# Side-chain swaps in an antibody against a Phascolarctobacterium DUF1659 protein

The target was a DUF1659 domain-containing protein from Phascolarctobacterium: MKGAENMTVSKNPTSLKLSMDVENGTNSLGAMQTKSTSVGSVRLDAEAAKCLAVTEAIGELMSHAVVNVYVTEKAELDKAE

The starting antibody Fv, numbered sequentially along each chain, was: VH: QVQLKESGPGLVAPSQSLSITCTVSGFSVADYEIHWVRQPPGKGLEWLGVIEPVGFTDYNSALMSRLSINRDNSKSQVFLKLNSLQTDDTAIYYCARFYDDDDDDETYWGQGTLVTVSA VL: DIQMTQSPASLSASVGETVTITCRASENAYRQLAWYQHKQGKSPQLLVYNAKRLEEGVPSRFSGSGSGTQFSLKINSLQPEDFGSYYCQHDMGEGATFGGGTKLEIK

Computed backbone of the complex, before any changes:
Amino acid sequence: MKGAENMTVSKNPTSLKLSMDVENGTNSLGAMQTKSTSVGSVRLDAEAAKCLAVTEAIGELMSHAVVNVYVTEKAELDKAE
Amino acid sequence: QVQLKESGPGLVAPSQSLSITCTVSGFSVADYEIHWVRQPPGKGLEWLGVIEPVGFTDYNSALMSRLSINRDNSKSQVFLKLNSLQTDDTAIYYCARFYDDDDDDETYWGQGTLVTVSA
Amino acid sequence: DIQMTQSPASLSASVGETVTITCRASENAYRQLAWYQHKQGKSPQLLVYNAKRLEEGVPSRFSGSGSGTQFSLKINSLQPEDFGSYYCQHDMGEGATFGGGTKLEIK
Repeated sequence: MKGAENMTVSKNPTSLKLSMDVENGTNSLGAMQTKSTSVGSVRLDAEAAKCLAVTEAIGELMSHAVVNVYVTEKAELDKAE
Repeated sequence: QVQLKESGPGLVAPSQSLSITCTVSGFSVADYEIHWVRQPPGKGLEWLGVIEPVGFTDYNSALMSRLSINRDNSKSQVFLKLNSLQTDDTAIYYCARFYDDDDDDETYWGQGTLVTVSA
Repeated sequence: DIQMTQSPASLSASVGETVTITCRASENAYRQLAWYQHKQGKSPQLLVYNAKRLEEGVPSRFSGSGSGTQFSLKINSLQPEDFGSYYCQHDMGEGATFGGGTKLEIK
């Protein structure tokens, strides 16, 4: 494989989404199950700590325990112009 | 197949409240943002507000004191309420699901419902 | 809230001409900008998303460009069906904003 040239590549975000897994009962073996739940789109400049804090606050307002919190970013990769 | 349809009162008097129902099919209203947009006659599109999958709302700041958006997930419905109507609230009102960068990249709009505010 | 300043507000052009519509954002919008076409009696139709991506089924004579605070929609070789209104839209994840619109009329 040839060595890579030094080329300028930029990463250009197009969306950032917040989601969570909440408790959703147990299976037949007694293991806790989760359900993936969309929270919403967030600003591309949102701080991770604020995203987590908001999601945990939502979980406290709902009847469902929050298990995991995710941020999903989609971004384009472009050659420099 | 994804569809949205607005149902509104048609004609409403000033100072009253407007209520419009958006009925959706082909997707769960709890999984997507649902936006409200209006167009006054001869003017441009004006974004009114959104209800997020988790149930929180955000509104156009110029209208937020008079607007509310609610939903009933079990009926697949989203509701727009605009209080203290004035004649310049006359518009075609739309509900919409904007494109989602992570899903199929399509937008879905209702056909719109005309609301006329007149004495 | 981000503000979208769209220009021109109206434009007269002939079939076969090329036109450009611009949209300026009051803060960094990254590439989170869409262009819609809106014809009388119809719902708005998405043309371009993520600043430069053409929606499926949209003719290649439409193209979008820009990032950050400056964006353009270019329509090459206008066709009779291209007359109508055009809007830029920004959606930063908590709300959305439309530009003021551009009415494109046949000369």

All structures and binding effects here were computed rather than measured, and they may be mistaken.

## The VL CDR2 edge

The first variant paired VH D31F with VL R53Y, and predicted binding was sharply reduced relative to the starting design, which remained the baseline, the best design so far. VH D31 had made no steady contact, whereas VL R53 had formed a salt bridge with target E76. Tyrosine cannot supply that positive charge, but the variant could not be placed reliably on the target, leaving each swap's share unknown.

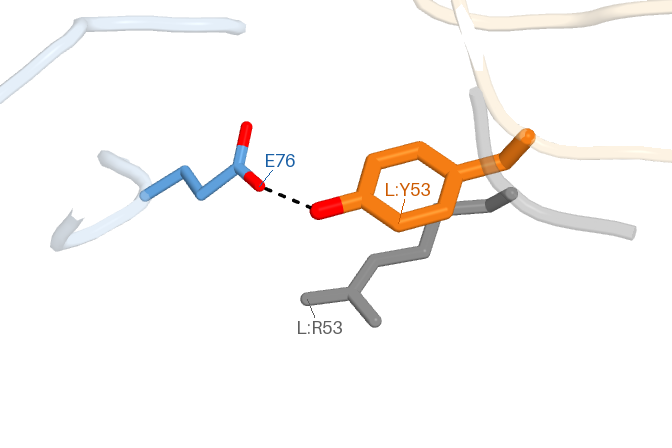
VL R53Y is shown with target E76, with the old side chain gray, the new one orange and target residues blue. Only one of the repeated predictions is pictured each time, with dashes for its possible hydrogen bonds; the description keeps to bonds found in a majority of the models.

VL N50L was predicted to impair binding and was dropped. Leucine lay against target T14 as asparagine had, but VL R31 lost its contact with target N12. A branched, nonpolar side chain may have suited this polar strand poorly and disturbed a neighbor.

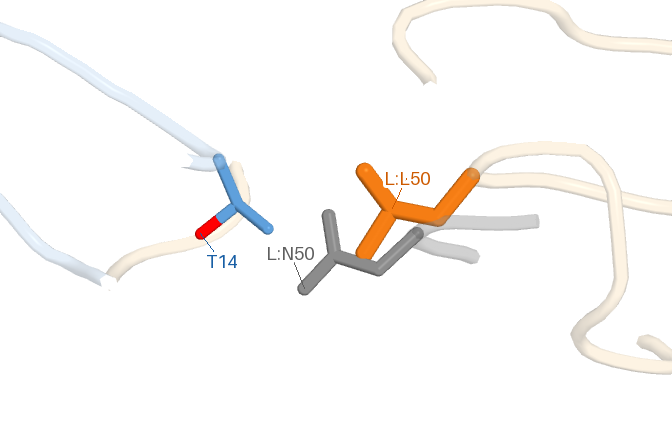
VL N50L is shown beside target T14.

## The hydrophobic patch and nearby strands

With VH V54A, VH F56W and VL M92Y together, predicted binding was improved. VH A54 kept the backbone hydrogen bond to target V39 but gave up contact with target I58. Where VH F56 had touched only I58, the larger tryptophan also reached target V39, V42 and V54, joining strand, loop and helix. VL Y92 grazed target V42 and R43, where methionine had made no steady contact.

VH E52 also gained contacts with target G40 and S41, and VL E94 with target V42. Fuller coverage of the nonpolar patch was a plausible explanation, though no swap was tested alone. All three entered the baseline.

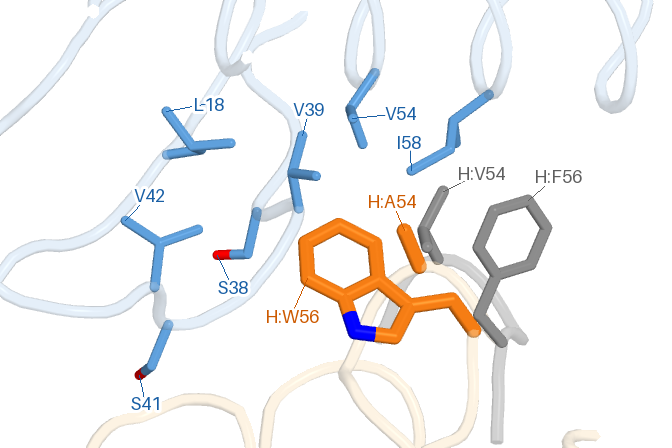
VH V54A and F56W are shown with target L18, S38, V39, S41, V42, V54 and I58.

Shortening a side chain with VL Q32N reduced predicted binding, and the baseline kept glutamine. Asparagine preserved the hydrogen bond to the target T14 backbone but no longer rested against T14 or L44. VH D101 also lost its hydrogen bond to target S15. Glutamine's extra methylene apparently allowed hydrogen bonding and packing at once.

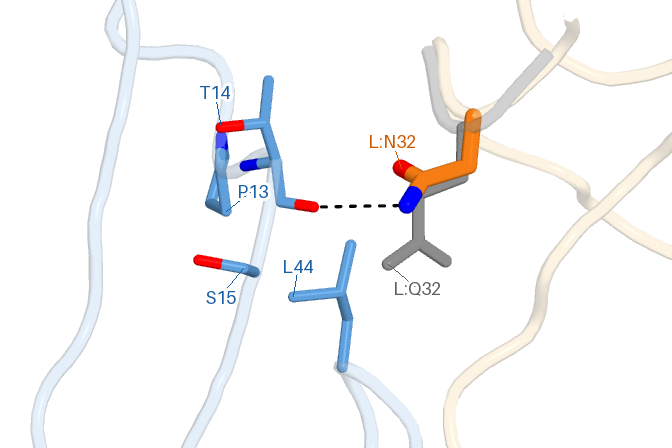
VL Q32N is shown with target P13, T14, S15 and L44.

## VH CDR3 and the surrounding loops

The combination of VH D102L, VL Y30M and VL G93Q was predicted to impair binding severely and was discarded. VH L102 traded a salt bridge with target K17 for packing against K17, T72 and K74. VL M30 touched target L44 as tyrosine had, and VL Q93 pressed on target S41 and V42, which glycine had only brushed. Meanwhile VH D101 stopped packing against target S15, and VL E94 lost target V42. The new contacts may thus have displaced existing ones.

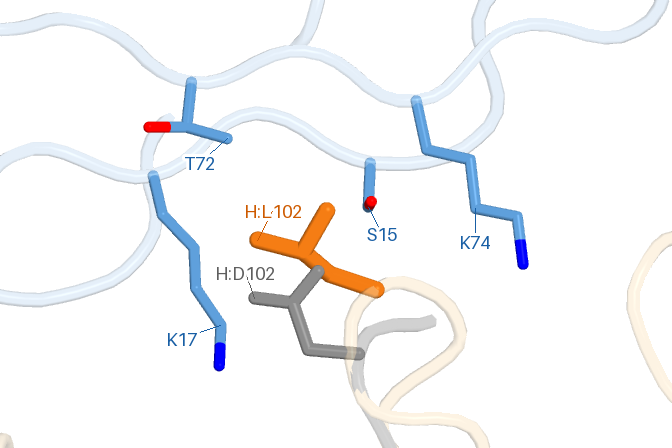
VH D102L is shown with target S15, K17, T72 and K74.

Predicted binding was reduced by VH D100W, so aspartate stayed. Its salt bridge with target K17 gave way to a glancing contact with target S15, and VH D101 lost a hydrogen bond to target T14 and packing against K74. A new salt bridge between VH D103 and target K74 evidently did not compensate. Charge seemed more useful than bulk here.

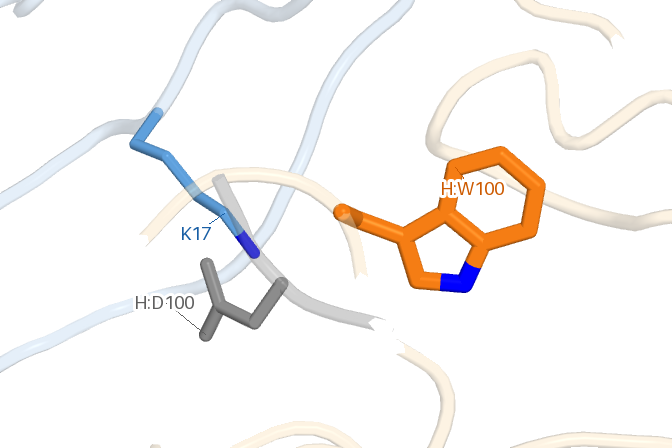
VH D100W is shown beside target K17.

VH E33W with VH D100N greatly reduced predicted binding, and neither was kept. VH E33 had hydrogen-bonded to target S41, and VH D100 had paired with target K17. No dependable complex emerged, so crowding by tryptophan and loss of the salt bridge were both possible causes.

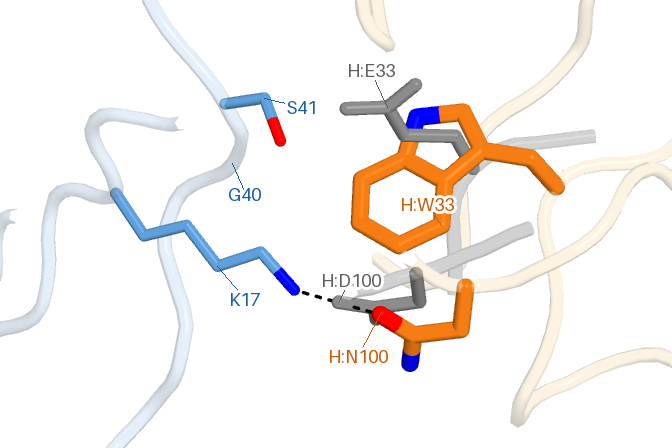
VH E33W and D100N are shown with target K17, G40 and S41.

For VH A54E, VH D102R and VL E94W, predicted binding was again much reduced, and the baseline stood. Previously, VH A54 had lain against target V39, VH D102 had paired with K17, and VL E94 had touched V42 and R43. The new binding position was uncertain. A charge beside nonpolar V39, an arginine facing a lysine and a bulky ring at the target loop were all plausible liabilities.

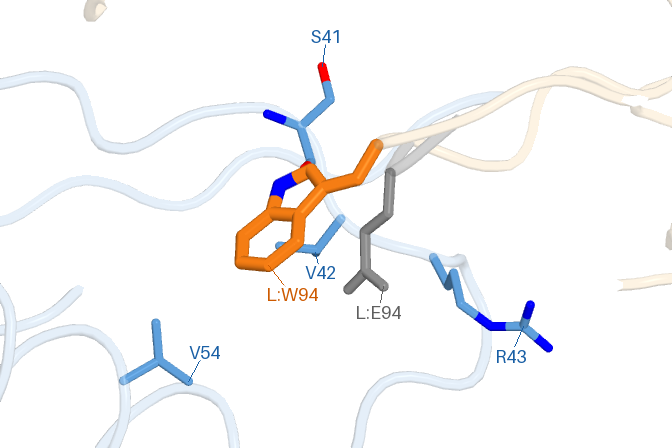
VL E94W is shown with target S41, V42, R43 and V54.

## VL residues along the polar strands

VL N50P was predicted to impair binding heavily and was rejected. Asparagine had rested on target T14, while the proline variant found no trustworthy placement. Proline restricts the backbone and lacks an amide hydrogen, so it may have distorted the loop carrying VL K52 and R53 toward the target's acidic residues.

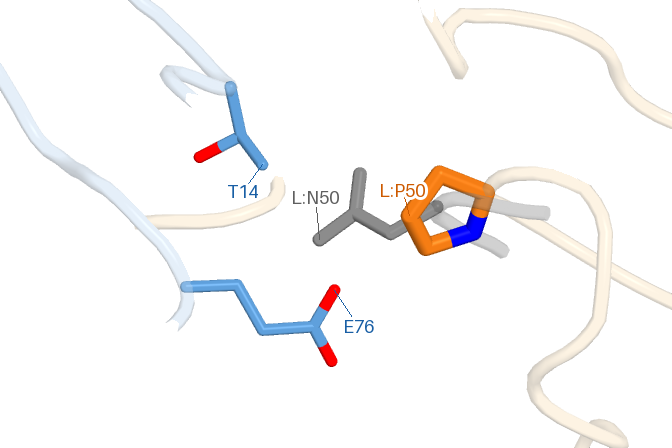
VL N50P is shown with target T14 and E76.

Combining VL R31G and VL G93K sharply reduced predicted binding, leaving the baseline as it was. VL R31 had touched target N12 and formed salt bridges with E76 and D78, none of which glycine could reproduce. Lysine added bulk where VL G93 had skimmed target S41 and V42. The complex could not be modelled with confidence, and either swap could have been responsible.

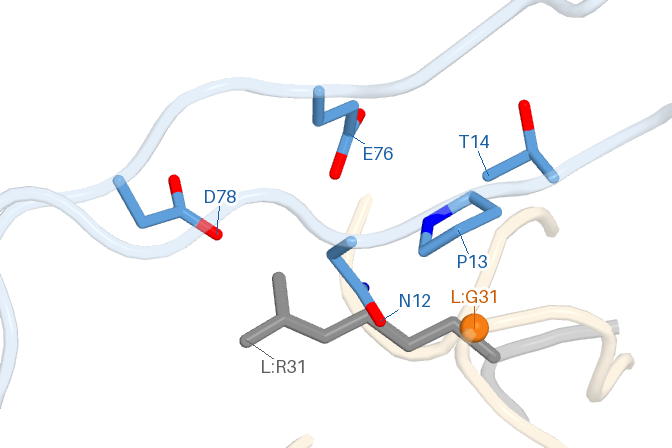
VL R31G is shown with target N12, P13, T14, E76 and D78.

VH V29L with VL K52R was predicted to impair binding, and both were set aside. Neither residue at VH 29 made steady contact. VL K52 had formed a salt bridge with target D78, but arginine held no lasting contact despite having the same charge. VL Y92 gained packing against target R43. Side-chain geometry may have mattered at VL 52, although an indirect effect of VH L29 remained possible.

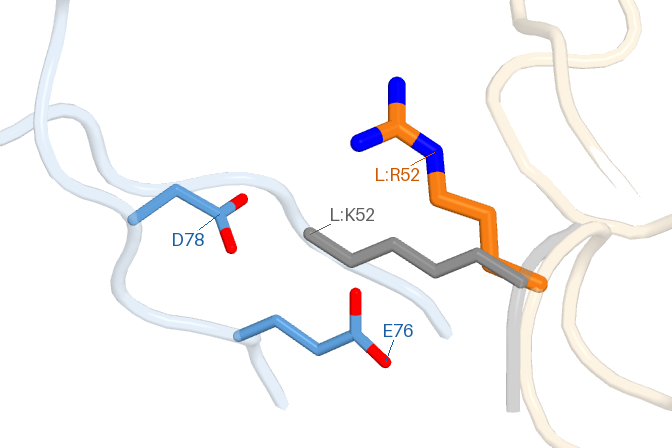
VL K52R is shown with target E76 and D78.

## VH residues facing S41 and K17

VH E52Q improved predicted binding and joined the baseline. Like glutamate, glutamine lay against target G40 and hydrogen-bonded to the S41 backbone, so the contacts did not explain the difference. A neutral amide may simply have been less costly to remove from water than a carboxylate.

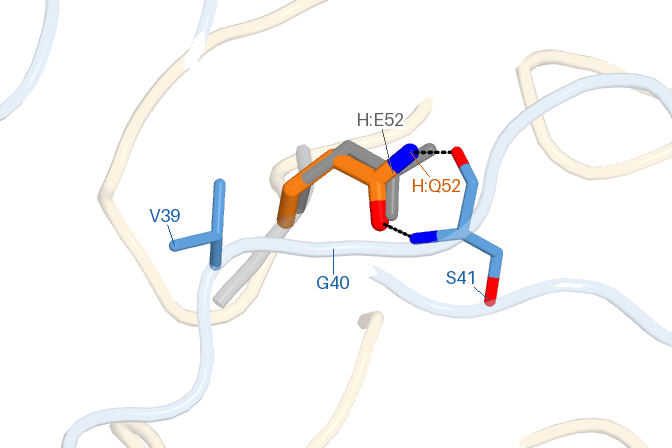
VH E52Q is shown with target V39, G40 and S41.

Adding VH E33Q and VH D102F was predicted to improve binding, and both were carried forward. VH Q33 only grazed target S41, where glutamate had made a hydrogen bond. VH F102 gave up the salt bridge to target K17 but spread across S15, K17, T72, E73 and K74, while VH P53 gained contact with target G40.

Lysines have long nonpolar stems that can support an aromatic ring, which may have favored phenylalanine. The two swaps were not separated, however, and the earlier leucine at VH 102 had been tested with different companions.

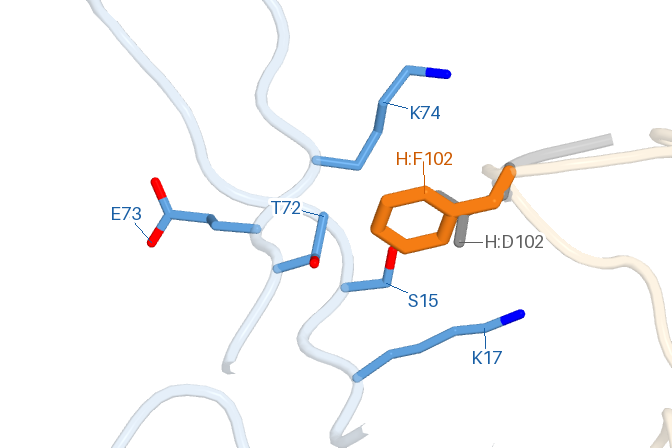
VH D102F is shown with target S15, K17, T72, E73 and K74.

## Contacts shared between VH CDR2 and VL

With VH Q52S, VL R31N and VL N50Q, predicted binding was essentially unchanged, and the baseline was retained. The antibody shifted on the target. VH S52 hydrogen-bonded to the backbone of target S38 and V39 instead of S41, and VH A54 moved its backbone pairing from target V39 to S38. VL N31 replaced the salt bridges with a hydrogen bond to target E76 and packing on T14, while VL Q50 left T14 and just reached target K74. The new contacts apparently balanced the old ones.

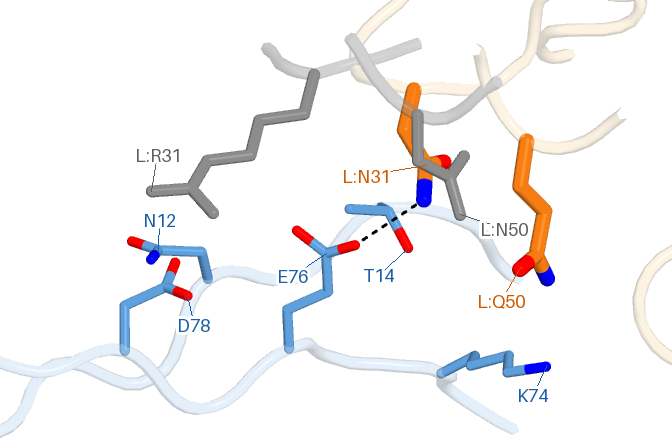
VL R31N and N50Q are shown with target N12, T14, K74, E76 and D78.

VL G93T alone greatly reduced predicted binding and was not adopted. Threonine packed against target S41 and hydrogen-bonded to the V42 backbone, both of which glycine had merely skirted. Yet VL E94 lost target V42, as it had in the G93Q variant, and VL Q32 stopped packing on target T14. Every variant replacing this glycine fared badly, suggesting that its small size or backbone freedom mattered.

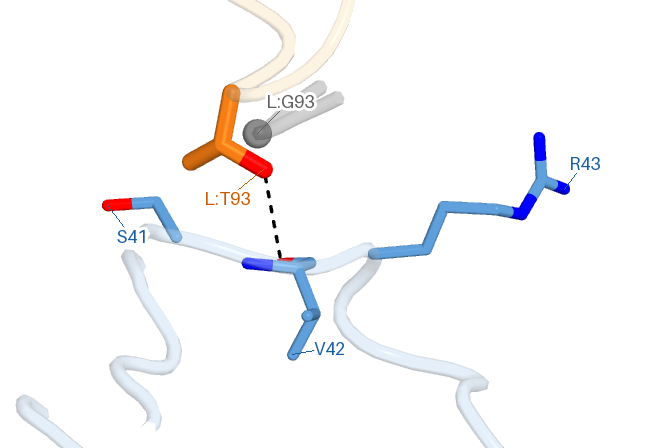
VL G93T is shown with target S41, V42 and R43.

## The resulting interface

The best design carried VH E33Q, E52Q, V54A, F56W and D102F, plus VL M92Y. Its modelled interface was confident, and predicted binding was greatly improved over the start.

Its sequence was: VH: QVQLKESGPGLVAPSQSLSITCTVSGFSVADYQIHWVRQPPGKGLEWLGVIQPAGWTDYNSALMSRLSINRDNSKSQVFLKLNSLQTDDTAIYYCARFYDDFDDDETYWGQGTLVTVSA VL: DIQMTQSPASLSASVGETVTITCRASENAYRQLAWYQHKQGKSPQLLVYNAKRLEEGVPSRFSGSGSGTQFSLKINSLQPEDFGSYYCQHDYGEGATFGGGTKLEIK

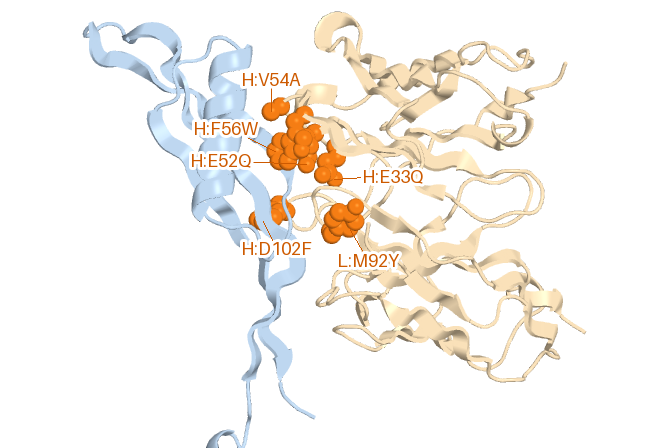
The whole final complex is shown with the target pale blue, the binder pale orange and side chains that differ from the start as orange spheres.

The predictions favored a neutral amide at VH 52 against target G40 and S41, and backbone pairing between VH 54 and target V39. They also favored tryptophan at VH 56 over target V39, V42, V54 and I58, and phenylalanine at VH 102 across target K17 and K74, though both arrived alongside other swaps.

On the polar strands, the favored design kept acidic VH D100 against target K17, VH D101 hydrogen-bonded to target T14 and S15, and VL Q32 long enough to span target T14 and L44. Basic VL R31 and R53 faced the acidic patch of target E76 and D78, although R31 was replaceable in one shifted arrangement. At the target loop, VL Y30 covered L44, while VL E27 and the VL Y92 backbone engaged R43.

The predictions argued against tryptophan at VH 100, shortening VL Q32, leucine or proline at VL 50, and replacing glycine at VL 93, even with a side chain that made new contacts.